The target is a NIPSNAP domain-containing protein from Hyphomicrobiales.

Target sequence: MYMRVTTFKVDPARLPELAQRVQDMKRLANVIPGLVSSHVAWRSDGHGTVVGIYESQERATAAVKRIQAMWGVMASLVTEAPRVDAYDVVAPMLAKD

Starting binder sequence: EKFKSSLSSASIEVVFELLERFEEIIRKLEEYSGEDAKFYYAVYELFYRRVEEAESEEELERLAEALRSAIENAKEEYEEAAAAQ

Modelled complex:
């Protein structure tokens, strides 16, 4: 498992638009090979985070161009370049079942 | 439909030319992988909608920049697929 954490910023006045754009991004995320899970969350001040978990680092690396294209579709909404942090150790915190 | 009279026709023509180039490279990628092309066709349709909804020159400029980047990414995927045969 490999994790990518992307932080972003939007104008707080445009948060309803962000919510609409997220629905479009769901379709794109569902066709990224090796993406196991993805969640987006944001605050009322416009700061947000996307957490993507991939099967492997190779899958995550291969997805970079597609992730960049997805952010490209969002370009008019984000106020600065998103920042990416990556983690090569992922430990589940919840029990099975 | 309401015309976007504050937008120059030159700016609109640039983004539509980029959309055409994007579609052309996606078709090339499709010859190697229909699955990979499906992702980029979905991206293409979202860009098209953003261009139609754009209300300012600044939006069109940011979309053009993002389209050029998306075209380069799709071209690199096509070139990687071609080299792997």

All structures and outcomes described here come from computational prediction, not from measurement.

Step 1 introduces F39I and A66V, and with them in place predicted binding falls sharply. In the baseline, initially the starting binder, Phe39 of helix 2 lies against target Leu28, Val31, Arg66 and Met70, while Ala66 of helix 3 meets target Gly72. The variant has no reliable pose. Isoleucine may fill the first site poorly, or valine may crowd the second.

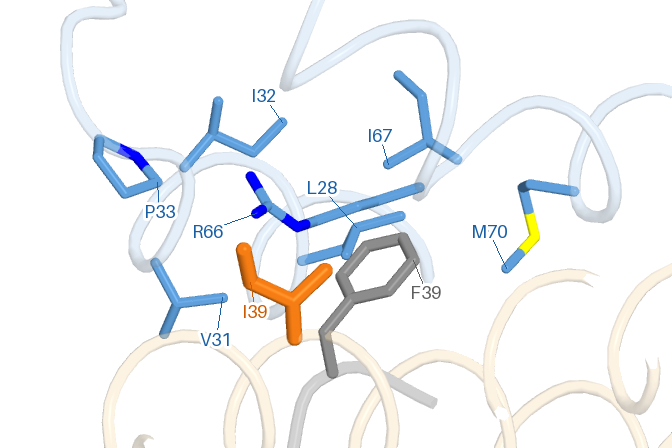
F39I near target Leu28, Val31, Arg66 and Met70, with the old side chain gray, the new one orange and target residues blue. The close-ups each come from a single predicted structure, whose polar contacts are dashed; only those that persist from model to model count as bonds in the text.

Step 2 pairs E59T with A66W, and the predicted affinity comes out far behind the baseline. Binder Glu59 only grazes target Ser76, whereas binder Ala66 sits against target Gly72. A glycine lets the opposing helix approach closely, probably leaving little room for tryptophan, although no dependable pose is available to confirm this.

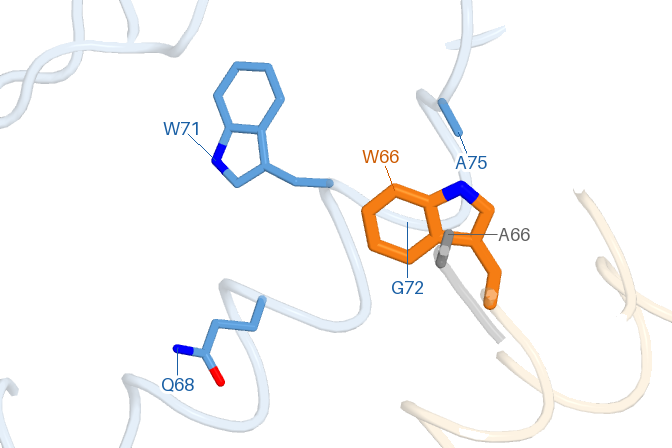
A66W beside target Gln68, Trp71, Gly72 and Ala75.

In step 3, after Y40F and R62N, the binder is predicted to hold the target more loosely than the baseline does. Binder position 40 remains marginal, and Asn62 touches target Ser76 as arginine did. Elsewhere, binder Asn73 loses its hydrogen bonds to target Gln68 and the Lys65 backbone, and binder Glu77 its salt bridge to target Arg66. These indirect losses may outweigh the contacts gained.

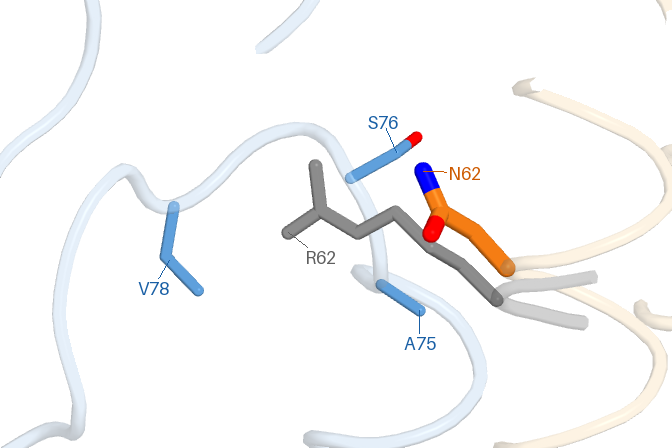
R62N beside target Ala75, Ser76 and Val78.

For step 4, calculations indicate that A66G with E77F disfavors complex formation. Binder Gly66 scarcely reaches target Gly72, and binder Phe77 rests on target Lys65 in place of glutamate's salt bridge to target Arg66. Either loss could matter, and glycine also tends to destabilize helices.

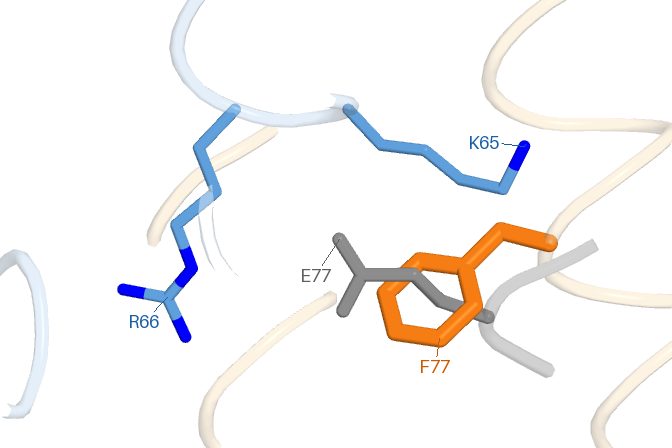
E77F beside target Lys65 and Arg66.

The step 5 variant, L46A with E80S, is expected to engage the target less strongly than the baseline. Binder Leu46 in helix 2 spans target Asp24, Leu28 and Val73, but alanine reaches only Val73. Binder Ser80 gives up the salt bridge to target Lys65. Nonpolar packing and charge pairing shrink together, so their costs cannot be separated.

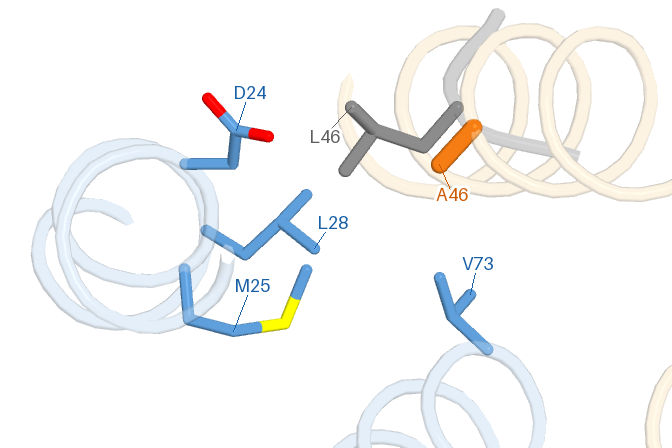
L46A among target Asp24, Met25, Leu28 and Val73.

Step 6 combines F39I with L46V, and modelled binding drops steeply. The binder shifts: its Ile39 now meets target Pro33 and Arg66, and its Val46 meets target Asp24 and Met70. Neither retains target Leu28, and binder Phe47 and Ala66 leave target Gly72. The smaller, β-branched side chains seem unable to maintain the original packing.

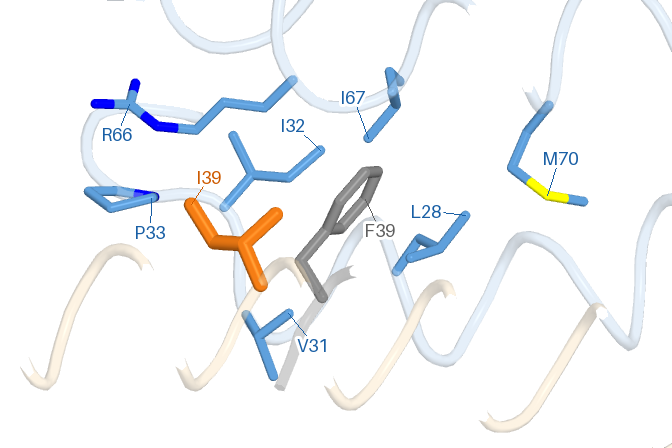
F39I with target Leu28, Val31, Pro33, Arg66 and Met70.

Step 7 makes R50Q and E76D, and the computed affinity comes out ahead of the baseline. Binder Arg50 pairs with target Asp24 but also lies near the like-charged target Arg21. Glutamine gives up the salt bridge, still touches Arg21 and hydrogen-bonds to the backbone of target Val73. Binder Asp76 stays against target Lys65, though without a salt bridge in this model. Binder Phe39 and Leu46 gain target Ala69 and Met25, respectively. Relief of repulsion may contribute, and both substitutions enter the baseline.

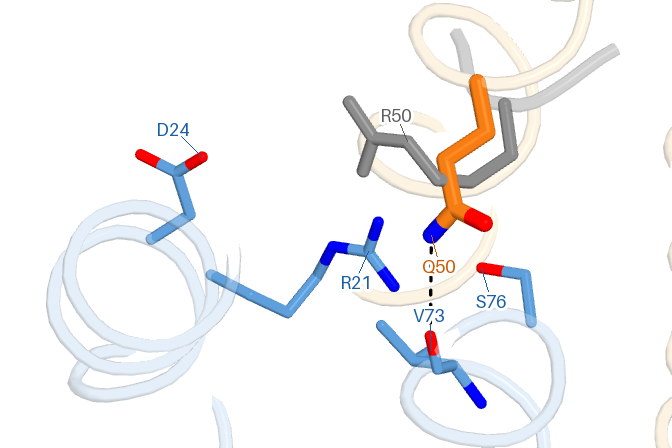
R50Q among target Arg21, Asp24, Val73 and Ser76.

After S5P and A70V in step 8, the binder is predicted to grip the target more tightly than the baseline does. Binder position 5, in a loop, makes no lasting target contact as either residue. In helix 3, Val70 reaches target Ala69, which alanine did not. This added nonpolar contact is the likelier explanation, although it is not tested alone. Both substitutions are carried forward.

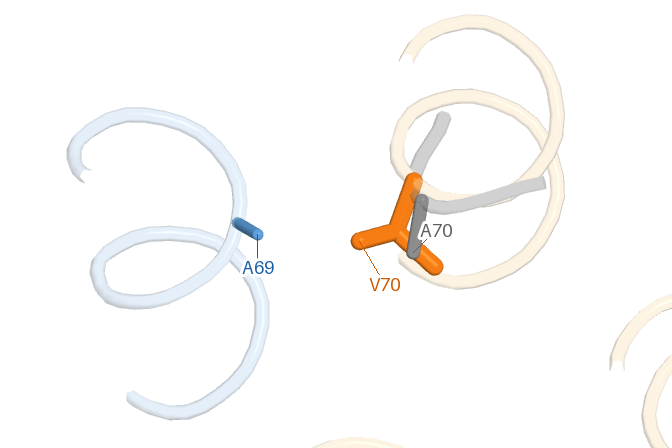
A70V beside target Ala69.

In step 9, calculations indicate that F39L with V70Y strongly disfavors association. Binder Phe39 and Val70 both contact target Ala69 in the baseline, and the variant cannot be placed with confidence. Leucine may leave the phenylalanine site underfilled, while tyrosine may be too large for the space valine occupies.

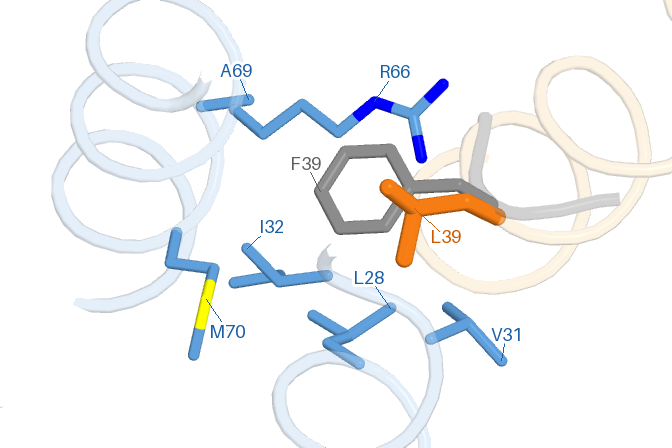
F39L, laid onto the earlier design's pose, near target Leu28, Val31, Arg66, Ala69 and Met70.

The step 10 variant, Y40D with L46R, is predicted to engage the target far less strongly than the baseline. Binder Tyr40 is peripheral, but binder Leu46 lies against target Asp24, Met25, Leu28 and Val73. No trustworthy pose emerges. Placing a charge in this largely nonpolar patch is plausibly costly, even with the acidic Asp24 nearby.

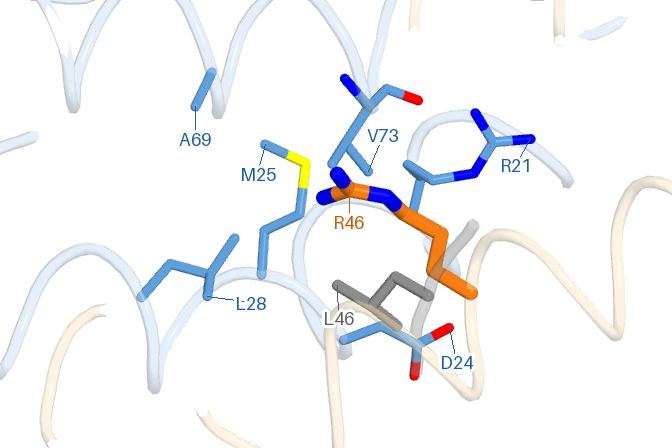
L46R, laid onto the earlier design's pose, near target Asp24, Met25, Leu28 and Val73.

With E45S and Q50W in place at step 11, predicted binding falls markedly. Binder Ser45 loses glutamate's salt bridge to target Arg27. Binder Trp50 contacts target Arg21, Asp24 and Val73 and hydrogen-bonds to Asp24, but glutamine's hydrogen bonds to target Arg21, Ser76 and the Val73 backbone disappear. Binder Leu46 also loses target Met25 and Val73, suggesting that the bulky ring disturbs neighboring packing.

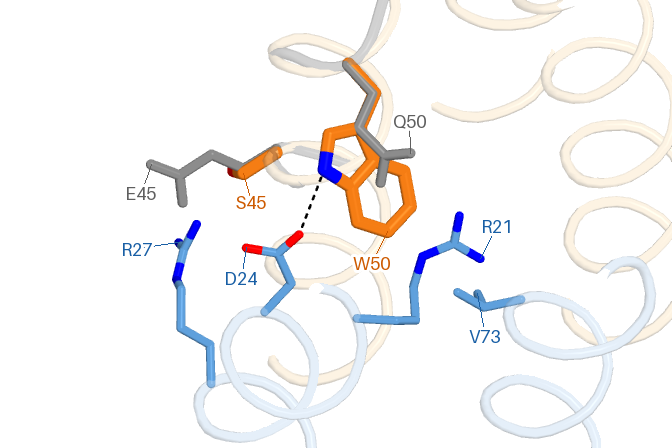
Q50W and E45S near target Arg21, Asp24, Arg27 and Val73, with the old binder laid onto the new pose.

Step 12 introduces A42I and S69M, and the predicted affinity exceeds that of the baseline. Binder Ala42 touches target Arg27, and isoleucine extends this contact to target Leu28. Binder Met69 lies against target Gln68, where serine had no persistent contact. The added packing apparently outweighs the loss of contacts from binder Leu46 to target Met25 and from binder Gln50 to target Arg21. The pair joins the baseline.

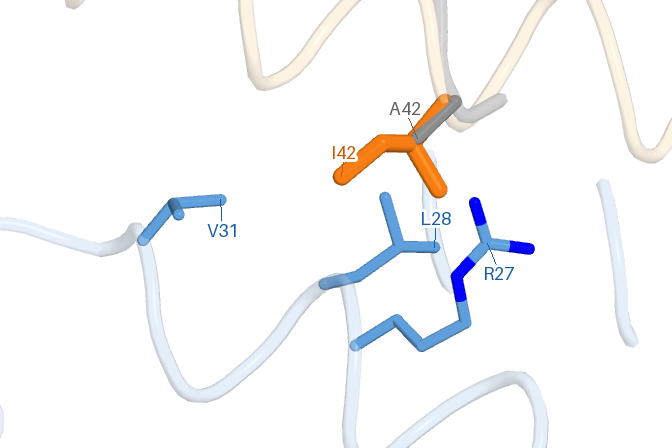
A42I beside target Arg27, Leu28 and Val31.

In step 13, after F39M and Q50T, the modelled binder holds the target much more loosely than the baseline does. Binder Met39 keeps target Leu28, Val31 and Arg66 but loses Ala69 and Met70. Binder Thr50 appears too short to keep the hydrogen bonds to target Ser76 and the Val73 backbone. Like isoleucine and leucine, methionine may lack the breadth of the aromatic ring, although position 39 is never varied alone.

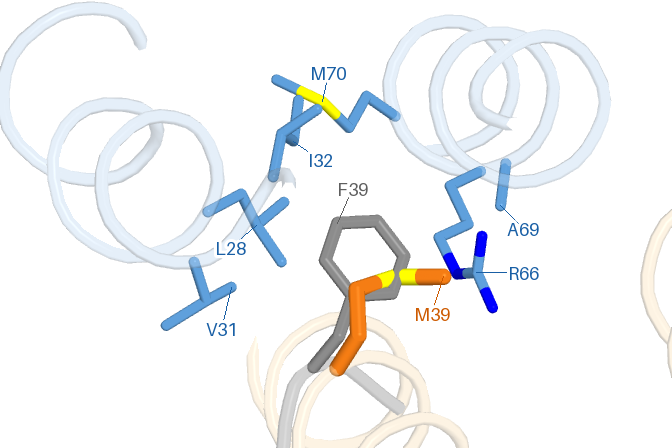
F39M among target Leu28, Val31, Arg66, Ala69 and Met70.

For step 14, calculations indicate that N73Q with D76E makes the complex less favorable. Binder Gln73 keeps the hydrogen bond to target Gln68 but exchanges the backbone of target Lys65 for that of Ala69. Binder Glu76 forms a salt bridge with target Lys65, as Asp76 does in the current baseline, but no longer packs against it. Binder Met69 also loses target Gln68, and binder Glu77 its salt bridge to target Arg66. The longer side chains may fit this polar patch less closely.

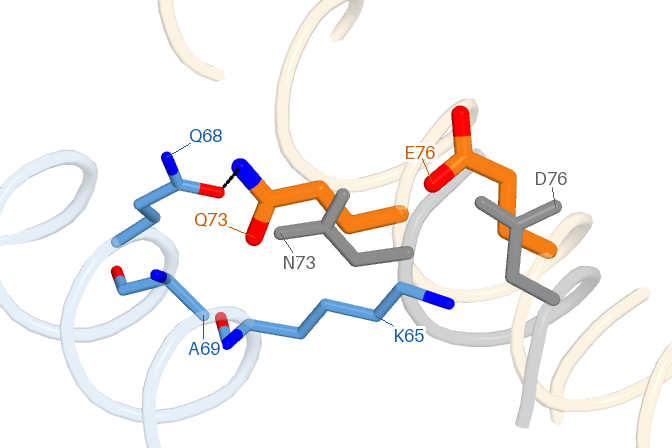
N73Q and D76E beside target Lys65, Gln68 and Ala69.

The step 15 variant, Y40D with V70M, is expected to engage the target more weakly than the baseline. Binder Asp40 makes no stable contact, despite tyrosine's proximity to the basic target residues Lys65 and Arg66. Binder Met70 reaches target Gly72 as well as Ala69, but binder Phe39, Ala66 and Met69 lose target Ala69, Gly72 and Gln68, respectively. Methionine may gain its contact at its neighbors' expense.

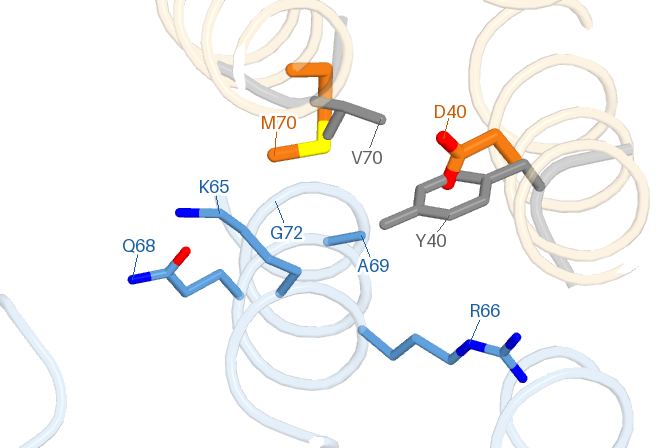
V70M and Y40D near target Lys65, Arg66, Gln68, Ala69 and Gly72.

With E45Q and Q50D in place at step 16, computed binding declines. Binder Gln45 reduces the salt bridge with target Arg27 to a hydrogen bond. Binder Asp50 pairs with target Arg21 but gives up the hydrogen bonds to target Ser76 and the Val73 backbone, and binder Arg49 now lies near the like-charged Arg21. The new salt bridge apparently does not compensate.

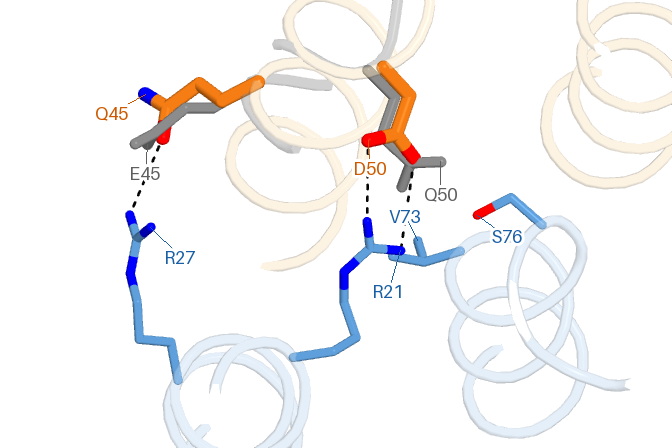
Q50D and E45Q near target Arg21, Arg27, Val73 and Ser76.

The best design is the step 12 variant, which carries S5P, A42I, R50Q, S69M, A70V and E76D. It is predicted to bind far better than the starting binder, with a confidently modelled interface.

Final binder sequence: EKFKPSLSSASIEVVFELLERFEEIIRKLEEYSGEDAKFYYIVYELFYRQVEEAESEEELERLAEALRMVIENAKDEYEEAAAAQ

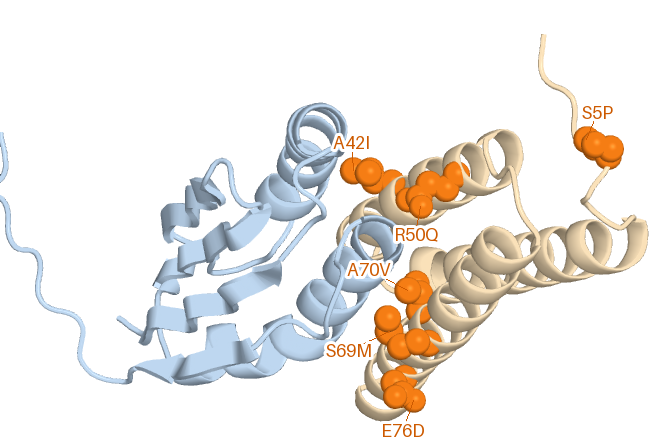
The final complex, with the target pale blue, the binder pale orange and side chains that differ from the start shown as orange spheres.

Because substitutions come in pairs, preferences at single positions remain inferences. The predictions favor a nonpolar center on binder helix 2, with aromatic Phe39 and aliphatic Ile42, Val43 and Leu46 around target Leu28, and Phe47 against target Gly72 and Val73. On helix 3 they favor a small Ala66 opposite target Gly72, a compact Val70 against target Ala69, and Met69 along target Gln68.

Around this center, they favor neutral hydrogen-bonding side chains: binder Gln50 for target Ser76 and the Val73 backbone, and binder Asn73 for target Gln68 and the Lys65 backbone. Charges are complementary, with binder Glu45 facing target Arg27, binder Asp76 facing target Lys65, binder Asp36 and Glu77 facing target Arg66, and binder Arg49 facing target Asp24. The predictions argue against replacing binder Phe39 with a nonaromatic residue, shortening or charging Leu46, adding bulk beyond alanine at position 66 or valine at 70, and giving up the hydrogen bonds of Gln50 or the salt bridges at the rim.